Designing a nanobody against UPF0234 protein CfE428DRAFT_0350

The target is the bacterial UPF0234 protein CfE428DRAFT_0350, or possibly one domain of it. The site comprises one face of a helix, the loop after it and the adjoining strand. The binder is a nanobody, and both chains are numbered sequentially, without an antibody numbering scheme. All structures and changes in binding described here come from computation, not experiment.

Target sequence: MPSFDIVSEIDKQEIDNAINQAVKELATRFDFKGSTATIEWNAKDSKIELKAEDGSRLKSLHDIVTGKLARRGVDLRNVDRQDPAISPLGHATQDFVIKQGLDGDKAKEIVKAIKDQTFKVQSALQDRQIRVTGKKRDELQEVIAFLRSRDFDVTLGFKNFRD

Starting nanobody: DVQLVESGGGLVQAGGSLGLSCAASGTISSLNAMGWYRQAPGKQREMVATSLSDGEINYADSAKGRFTISRDNAKNTVYLQMNSLKPEDTAVYYCNYVEIGPRYRLTSYWGQGTQVTVSS

Predicted structure:
Amino acid sequence: MPSFDIVSEIDKQEIDNAINQAVKELATRFDFKGSTATIEWNAKDSKIELKAEDGSRLKSLHDIVTGKLARRGVDLRNVDRQDPAISPLGHATQDFVIKQGLDGDKAKEIVKAIKDQTFKVQSALQDRQIRVTGKKRDELQEVIAFLRSRDFDVTLGFKNFRD
Amino acid sequence: DVQLVESGGGLVQAGGSLGLSCAASGTISSLNAMGWYRQAPGKQREMVATSLSDGEINYADSAKGRFTISRDNAKNTVYLQMNSLKPEDTAVYYCNYVEIGPRYRLTSYWGQGTQVTVSS
Repeated sequence: MPSFDIVSEIDKQEIDNAINQAVKELATRFDFKGSTATIEWNAKDSKIELKAEDGSRLKSLHDIVTGKLARRGVDLRNVDRQDPAISPLGHATQDFVIKQGLDGDKAKEIVKAIKDQTFKVQSALQDRQIRVTGKKRDELQEVIAFLRSRDFDVTLGFKNFRD
Repeated sequence: DVQLVESGGGLVQAGGSLGLSCAASGTISSLNAMGWYRQAPGKQREMVATSLSDGEINYADSAKGRFTISRDNAKNTVYLQMNSLKPEDTAVYYCNYVEIGPRYRLTSYWGQGTQVTVSS
């Protein structure tokens, strides 16, 4: 039976490139000389860790990193910029979590959106992807068009087409 | 640690030229930034020009078109050619070296500074 996969993918090389560009800008700014501010990539948890002496410097860090991600074509819907944390000493941290693949809640949302329509297809979560299977290729293309017309607050890709 | 040796400062007439150099020695990282900053009496230190070890260069607006930064990575030395000097360029010029370490931790080192005086 015809099928395809719904994916949500971010190119990790572009994350690395954006962080490198952010670090280079930070290294040349005088307002950060003598600063303990850092930008760290935590590959294990897929997050960018921002640290600064105060909230103002953290905001500058946030803006620099966000801008570089956007210029590298990273879809910011897949970048969960979590709330900053401020210590009693005023030190500030903030995490940007990179959403790779579809989590269970997002996958359920998309599957439900497909089911709420009249498509004659089956949708199954499989390894952080959704497989859509149906009898007709034309109906699978209608599912894709429907998904492109909606905003699920993540990037969506469609691949692995089978007959 | 990184040691910075600056040279080339001095007294020059308005409209003149002056070249600065700064050599970095010690534990030199492959990824780093070097640059020139200046501090006039009663003012905050400000960026003049920076050069990254990968060749990226940045200038302050006040330096564009008059100053040229260049870099010799083999010698870990940065140069600043200053042309069309004005009295407002009078300042102590500081060399800066920024180590970009593993996990992008930044460590900044400063030279002792060299006086540039531009007389009218």

In the starting design, our first baseline, CDR2 meets Lys24 and Thr28 on the target's helix. CDR3 runs along the helix and reaches Glu40 on the strand, while framework residues Tyr37, Arg45 and Trp110 gather around the target's Phe30. Mutations always refer to the nanobody.

The first mutant combines R103K and L106Y in CDR3, and predicted binding is reduced. In the baseline, Arg103 forms a salt bridge with the target's Glu40, and Leu106 rests against its Leu26. Lysine keeps the charge, whereas tyrosine adds considerable bulk. Crowding is possible, but the mutant has no reliable docked structure to confirm it.

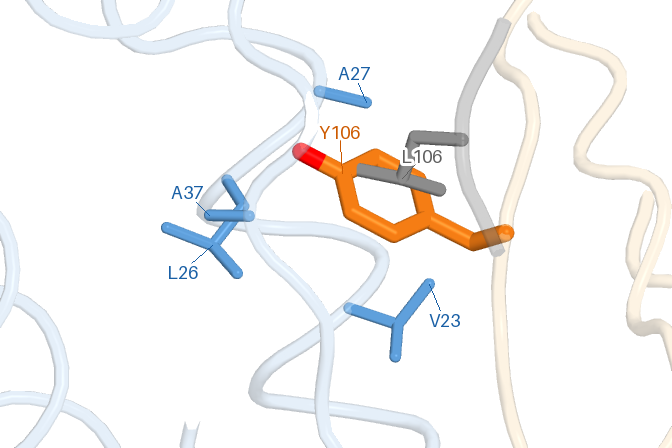
L106Y beside target residues Val23, Leu26, Ala27 and Ala37, with the old side chain gray, the new one orange and the target blue. Only one of the repeated predictions is pictured each time, with dashes for its possible hydrogen bonds; the discussion ignores those that don't recur across predictions.

Pairing R103K with Y104N greatly improves predicted binding. Tyr104 lay against the target's Ile19 and Val23; the smaller Asn104 keeps Val23 and hydrogen-bonds to the backbone of Ile39. Lys103 gives up the salt bridge to Glu40, but lies along Thr38 and Glu40 and makes a backbone-to-backbone hydrogen bond with Ile39. Nearby in CDR2, Glu56 gains a salt bridge to the target's Lys24. Pairing with the strand plausibly outweighs the lost contacts and the approach of Lys103 to the target's positive Lys51. This mutant becomes the baseline.

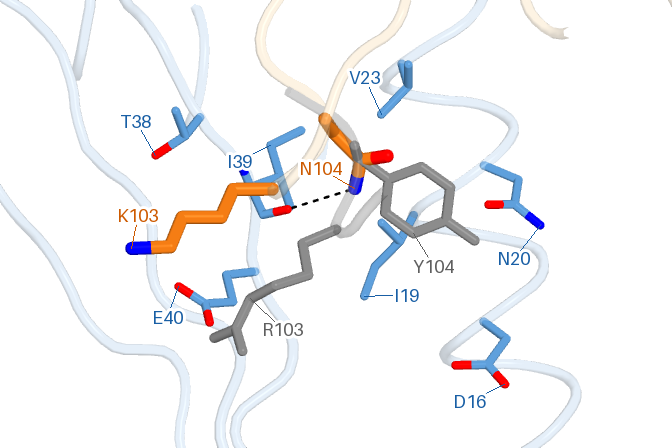
Y104N and R103K near target residues Ile19, Val23, Thr38, Ile39 and Glu40.

With D54L and N96T, predicted binding is sharply reduced. Asp54 in CDR2 formed a salt bridge with the target's Lys24, and Asn96 in CDR3 hydrogen-bonded to its Lys33. Leucine has no charge, and threonine has a shorter reach than asparagine. No dependable pose emerges, but both lysines may have lost a polar partner.

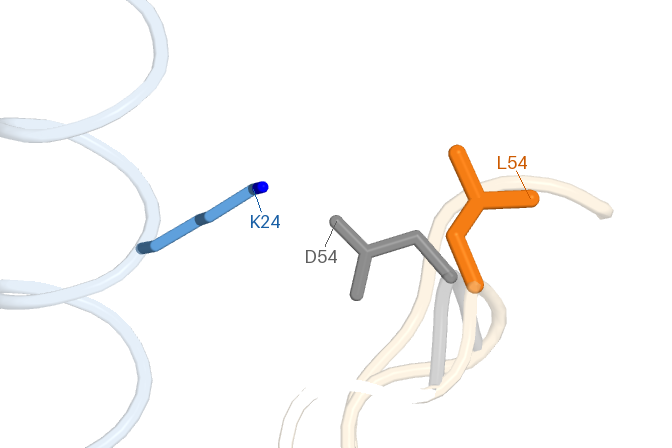
D54L beside the target's Lys24, with the mutant overlaid on the baseline pose.

V98W with K103Y also gives a large reduction in predicted binding. In CDR3, Val98 touched the target's Ala27, and Lys103 followed the strand. Two aromatic side chains may be too much to accommodate, although without a trustworthy complex neither can be singled out.

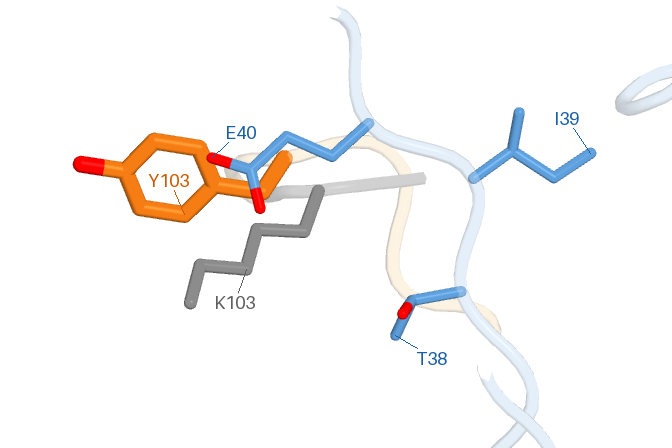
K103Y near target residues Thr38, Ile39 and Glu40, with the mutant overlaid on the baseline pose.

The next mutant carries L52F and S108D, and predicted binding is improved. Leu52 in CDR2 touched only the target's Lys24, while the broad ring of Phe52 also covers Ala27 and Thr28. Ser108 in CDR3 merely lay against the target's Lys33, and Asp108 adds a salt bridge. In the framework, Tyr37 gains a hydrogen bond to the Ala27 backbone and Met47 meets Thr28, although Val98 leaves Ala27. Fuller packing and charge pairing may both contribute. The baseline now holds Phe52, Lys103, Asn104 and Asp108.

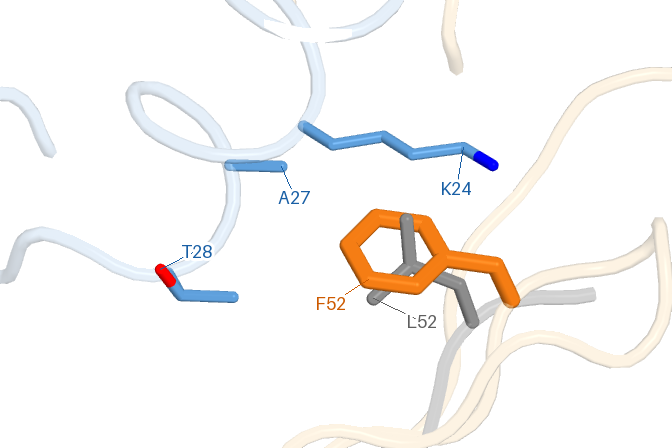
L52F beside target residues Lys24, Ala27 and Thr28.

T50V and R105Q leave predicted binding essentially unchanged. Valine resembles threonine in shape and keeps the CDR2 contact with the target's Thr28. In CDR3, Gln105 retains Thr38 but loses the contact that Arg105 made with Thr36. Neither the hydroxyl at 50 nor the charge at 105 appears essential, and the baseline is kept.

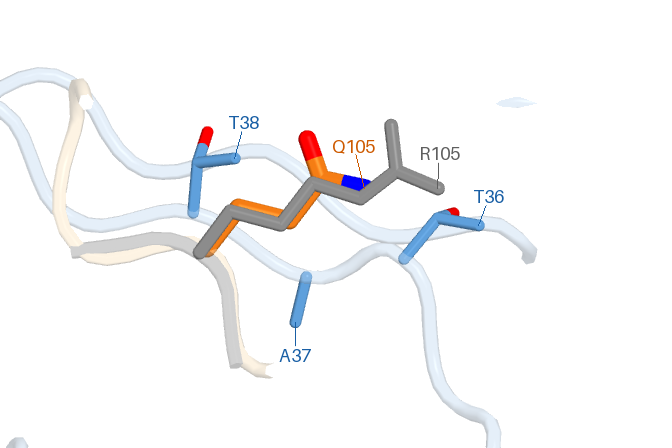
R105Q near target residues Thr36, Ala37 and Thr38.

Predicted binding is greatly reduced by D54Y and D108Q. These aspartates paired with the target's Lys24 and Lys33, respectively, and both replacements are neutral. The mutant cannot be placed with confidence, so the loss of both salt bridges is a likely explanation rather than a demonstrated one.

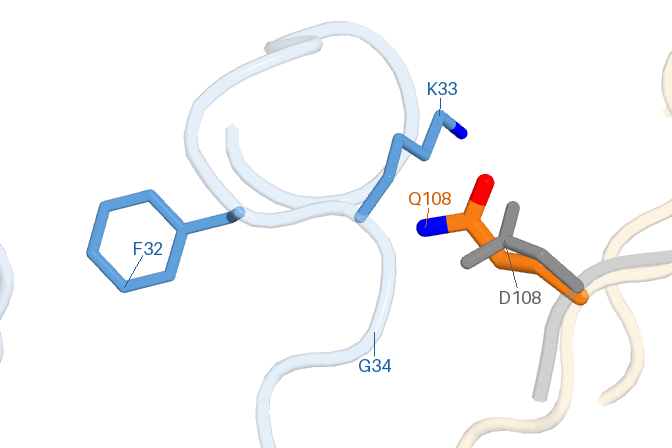
D108Q near target residues Phe32, Lys33 and Gly34, with the mutant overlaid on the baseline pose.

Introducing K103V and D108Y reduces predicted binding. Val103 preserves the packing on the target's strand and the backbone bond to Ile39, so these do not require lysine. Tyr108 touches the target's Ala27, Phe32 and Lys33 and hydrogen-bonds to the Leu26 backbone. However, Lys33 loses its salt bridge and its hydrogen bonds to the nanobody's Tyr37 and Asn96, and now lies near the positive Arg45. The added packing seems a poor exchange for this polar network.

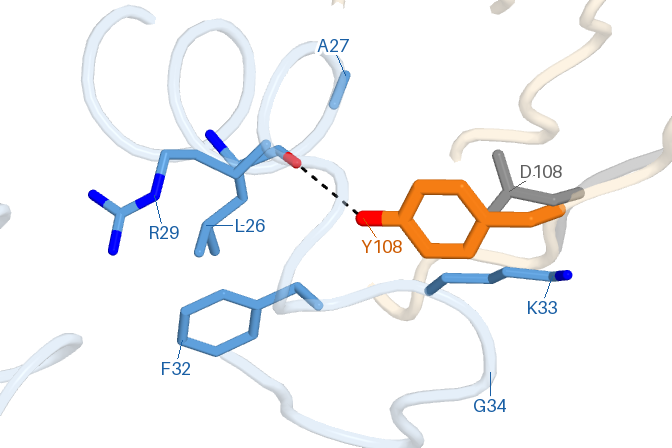
D108Y among target residues Leu26, Ala27, Arg29, Phe32, Lys33 and Gly34.

For F52N with L106V, the reduction in predicted binding is large. Phe52 covered the target's helix from Lys24 to Thr28, and Leu106 met its Leu26 and Ala27. Both replacements are smaller, and asparagine is polar. They probably leave the helix poorly covered, though no convincing pose is available.

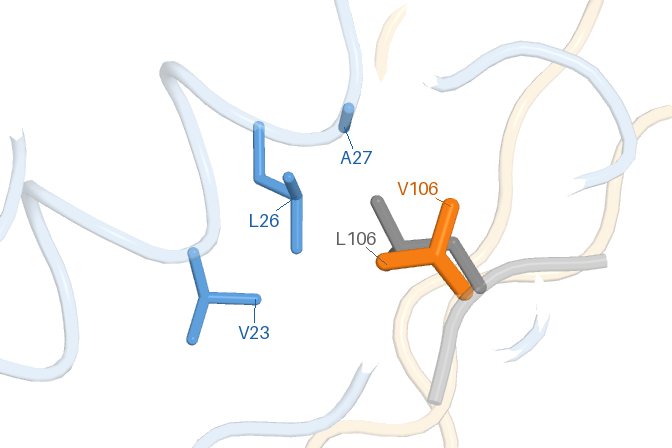
L106V beside target residues Val23, Leu26 and Ala27.

F52L together with N104I strongly reduces predicted binding. Leu52 again reaches only the target's Lys24, and the nanobody's Met47 and Tyr37 lose their recently gained helix contacts. Ile104 touches the target's Val23, Leu26, Thr38 and Ile39, but its hydrocarbon side chain cannot hydrogen-bond to the strand. Neither this wider packing nor a new salt bridge from Lys103 to the target's Glu40 is enough to compensate.

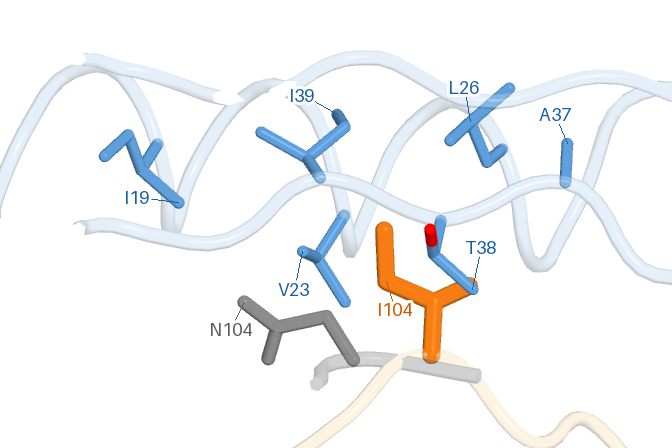
N104I among target residues Ile19, Val23, Leu26, Ala37, Thr38 and Ile39.

Two conservative-looking mutations, K103R and N104D, reduce predicted binding. Arg103 touches only the target's Glu40 and Asp104 only its Val23, so both hydrogen bonds to Ile39 disappear. Aspartate matches asparagine in size but lacks the amide that can donate a hydrogen bond, which may be why the loop no longer pairs with the strand.

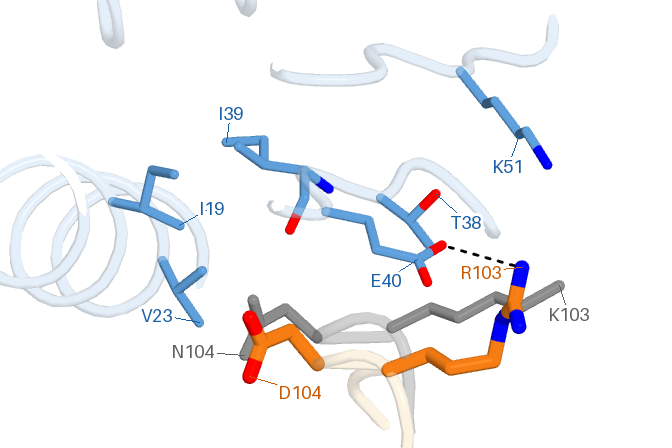
K103R and N104D near target residues Val23, Thr38, Ile39, Glu40 and Lys51.

When N104P is combined with L106Y, predicted binding is much reduced. Pro104 meets the target's Thr38 but loses Val23 and the bond to Ile39. Tyr106 leaves Leu26 and Ala27 and only grazes Ser35. Proline restricts the backbone and donates no hydrogen bond, and tyrosine may not fit where leucine did; either could displace CDR3.

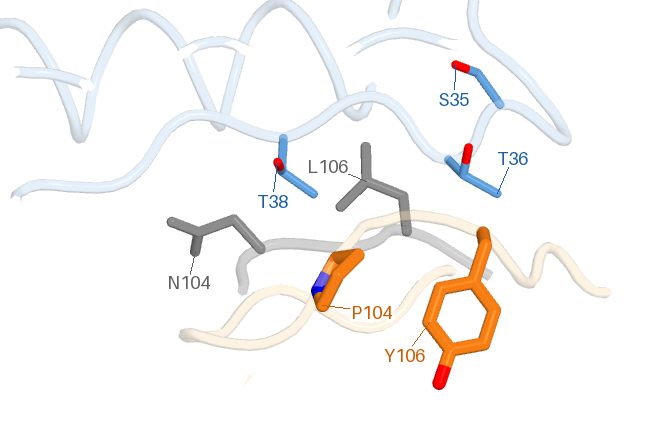
L106Y and N104P near target residues Ser35, Thr36 and Thr38, with the baseline nanobody overlaid on the new pose.

K103R and N104Y restore the starting residues at these positions, and predicted binding is reduced. Tyr104 returns to the target's Ile19 and Val23, and Arg103 touches Glu40, but the hydrogen bonds to Ile39 are gone. The reversal supports the value of the lysine and asparagine pair without separating their contributions.

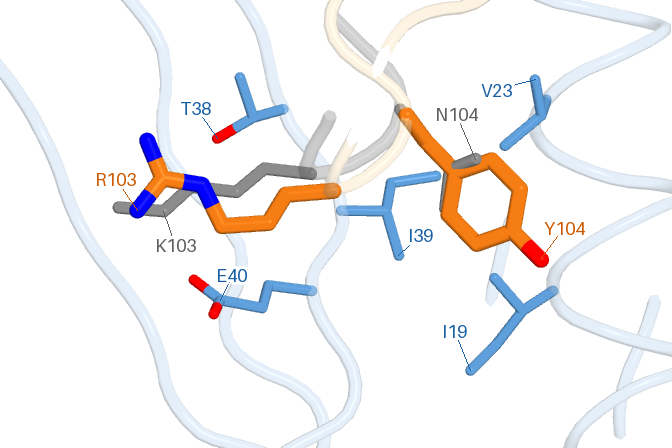
N104Y and K103R near target residues Ile19, Val23, Thr38, Ile39 and Glu40.

A mutant bearing F52Q and N104W shows severely reduced predicted binding. It removes the ring that covered the target's helix and puts a bulky indole where asparagine bonded to Ile39. Both regions could suffer, but the pose is too uncertain to say how.

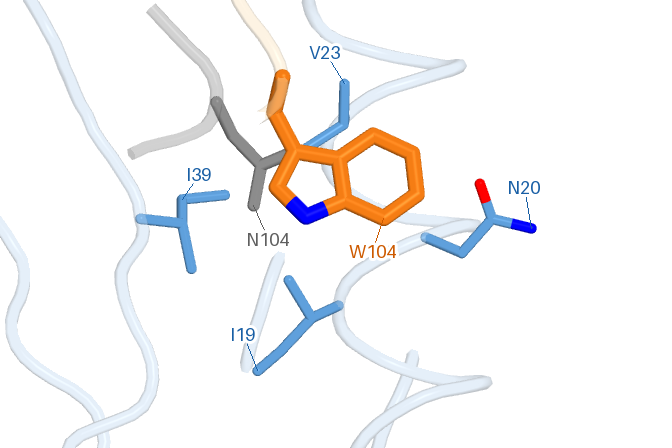
N104W near target residues Ile19, Asn20, Val23 and Ile39.

With F52Q and R105H, predicted binding is reduced. His105 keeps arginine's contacts with the target's Thr36 and Thr38. Gln52 lies against Lys24 and hydrogen-bonds to its backbone, but no longer covers Ala27 or Thr28, and the nanobody's Met47 and Tyr37 again lose helix contacts. The missing ring is therefore the more likely cause.

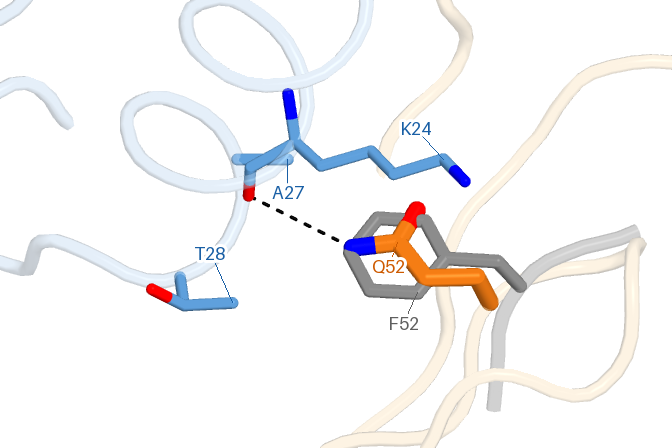
F52Q beside target residues Lys24, Ala27 and Thr28.

D54S with N104I produces a steep reduction in predicted binding. Ser54 scarcely reaches the target's Lys24, and the salt bridge is lost. Ile104 touches Val23 and Ile39 without hydrogen-bonding, and Lys103 loses its backbone bond to Ile39 too. The nanobody appears to loosen at both helix and strand.

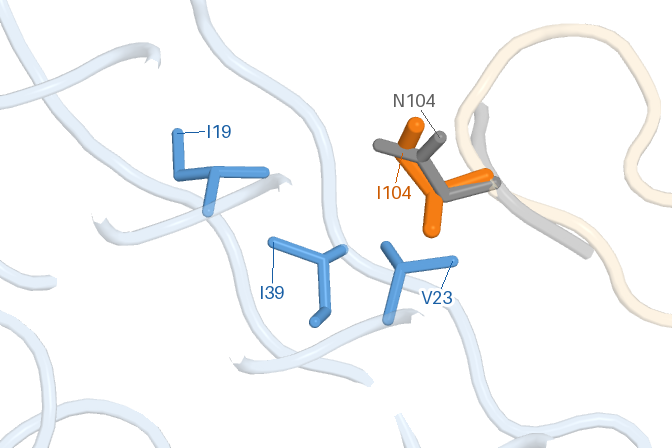
N104I near target residues Ile19, Val23 and Ile39.

The best design overall carries L52F, R103K, Y104N and S108D. Its modelled interface is confident, and its predicted binding is greatly improved over the start.

Final nanobody: DVQLVESGGGLVQAGGSLGLSCAASGTISSLNAMGWYRQAPGKQREMVATSFSDGEINYADSAKGRFTISRDNAKNTVYLQMNSLKPEDTAVYYCNYVEIGPKNRLTDYWGQGTQVTVSS

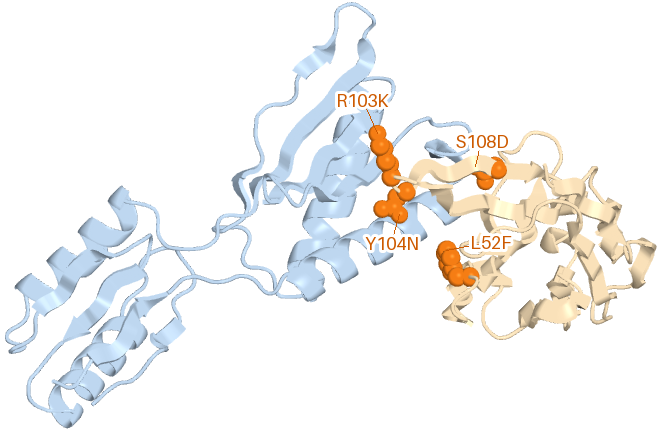
The final complex, with the target pale blue, the nanobody pale orange and the side chains that differ from the start as orange spheres.

Because the mutations came in pairs, preferences at single positions remain inferences. On the target's helix, the predictions favor an aromatic ring at nanobody position 52 over Ala27 and Thr28, leucine at 106 against Leu26, and acidic residues at 54 and 56 beside Lys24. In the target's loop, they favor surrounding Lys33 with Asp108, Tyr37 and Asn96, while the framework covers Phe30. At the strand, they favor hydrogen bonds to the Ile39 backbone, best supplied here by the main chain of Lys103 and a small neutral amide, Asn104. Positions 50 and 105 appear more tolerant. The predictions argue against neutralizing Asp54 or Asp108, shrinking Phe52, resizing Leu106, or replacing Asn104 with a bulky, hydrophobic, acidic or rigid residue.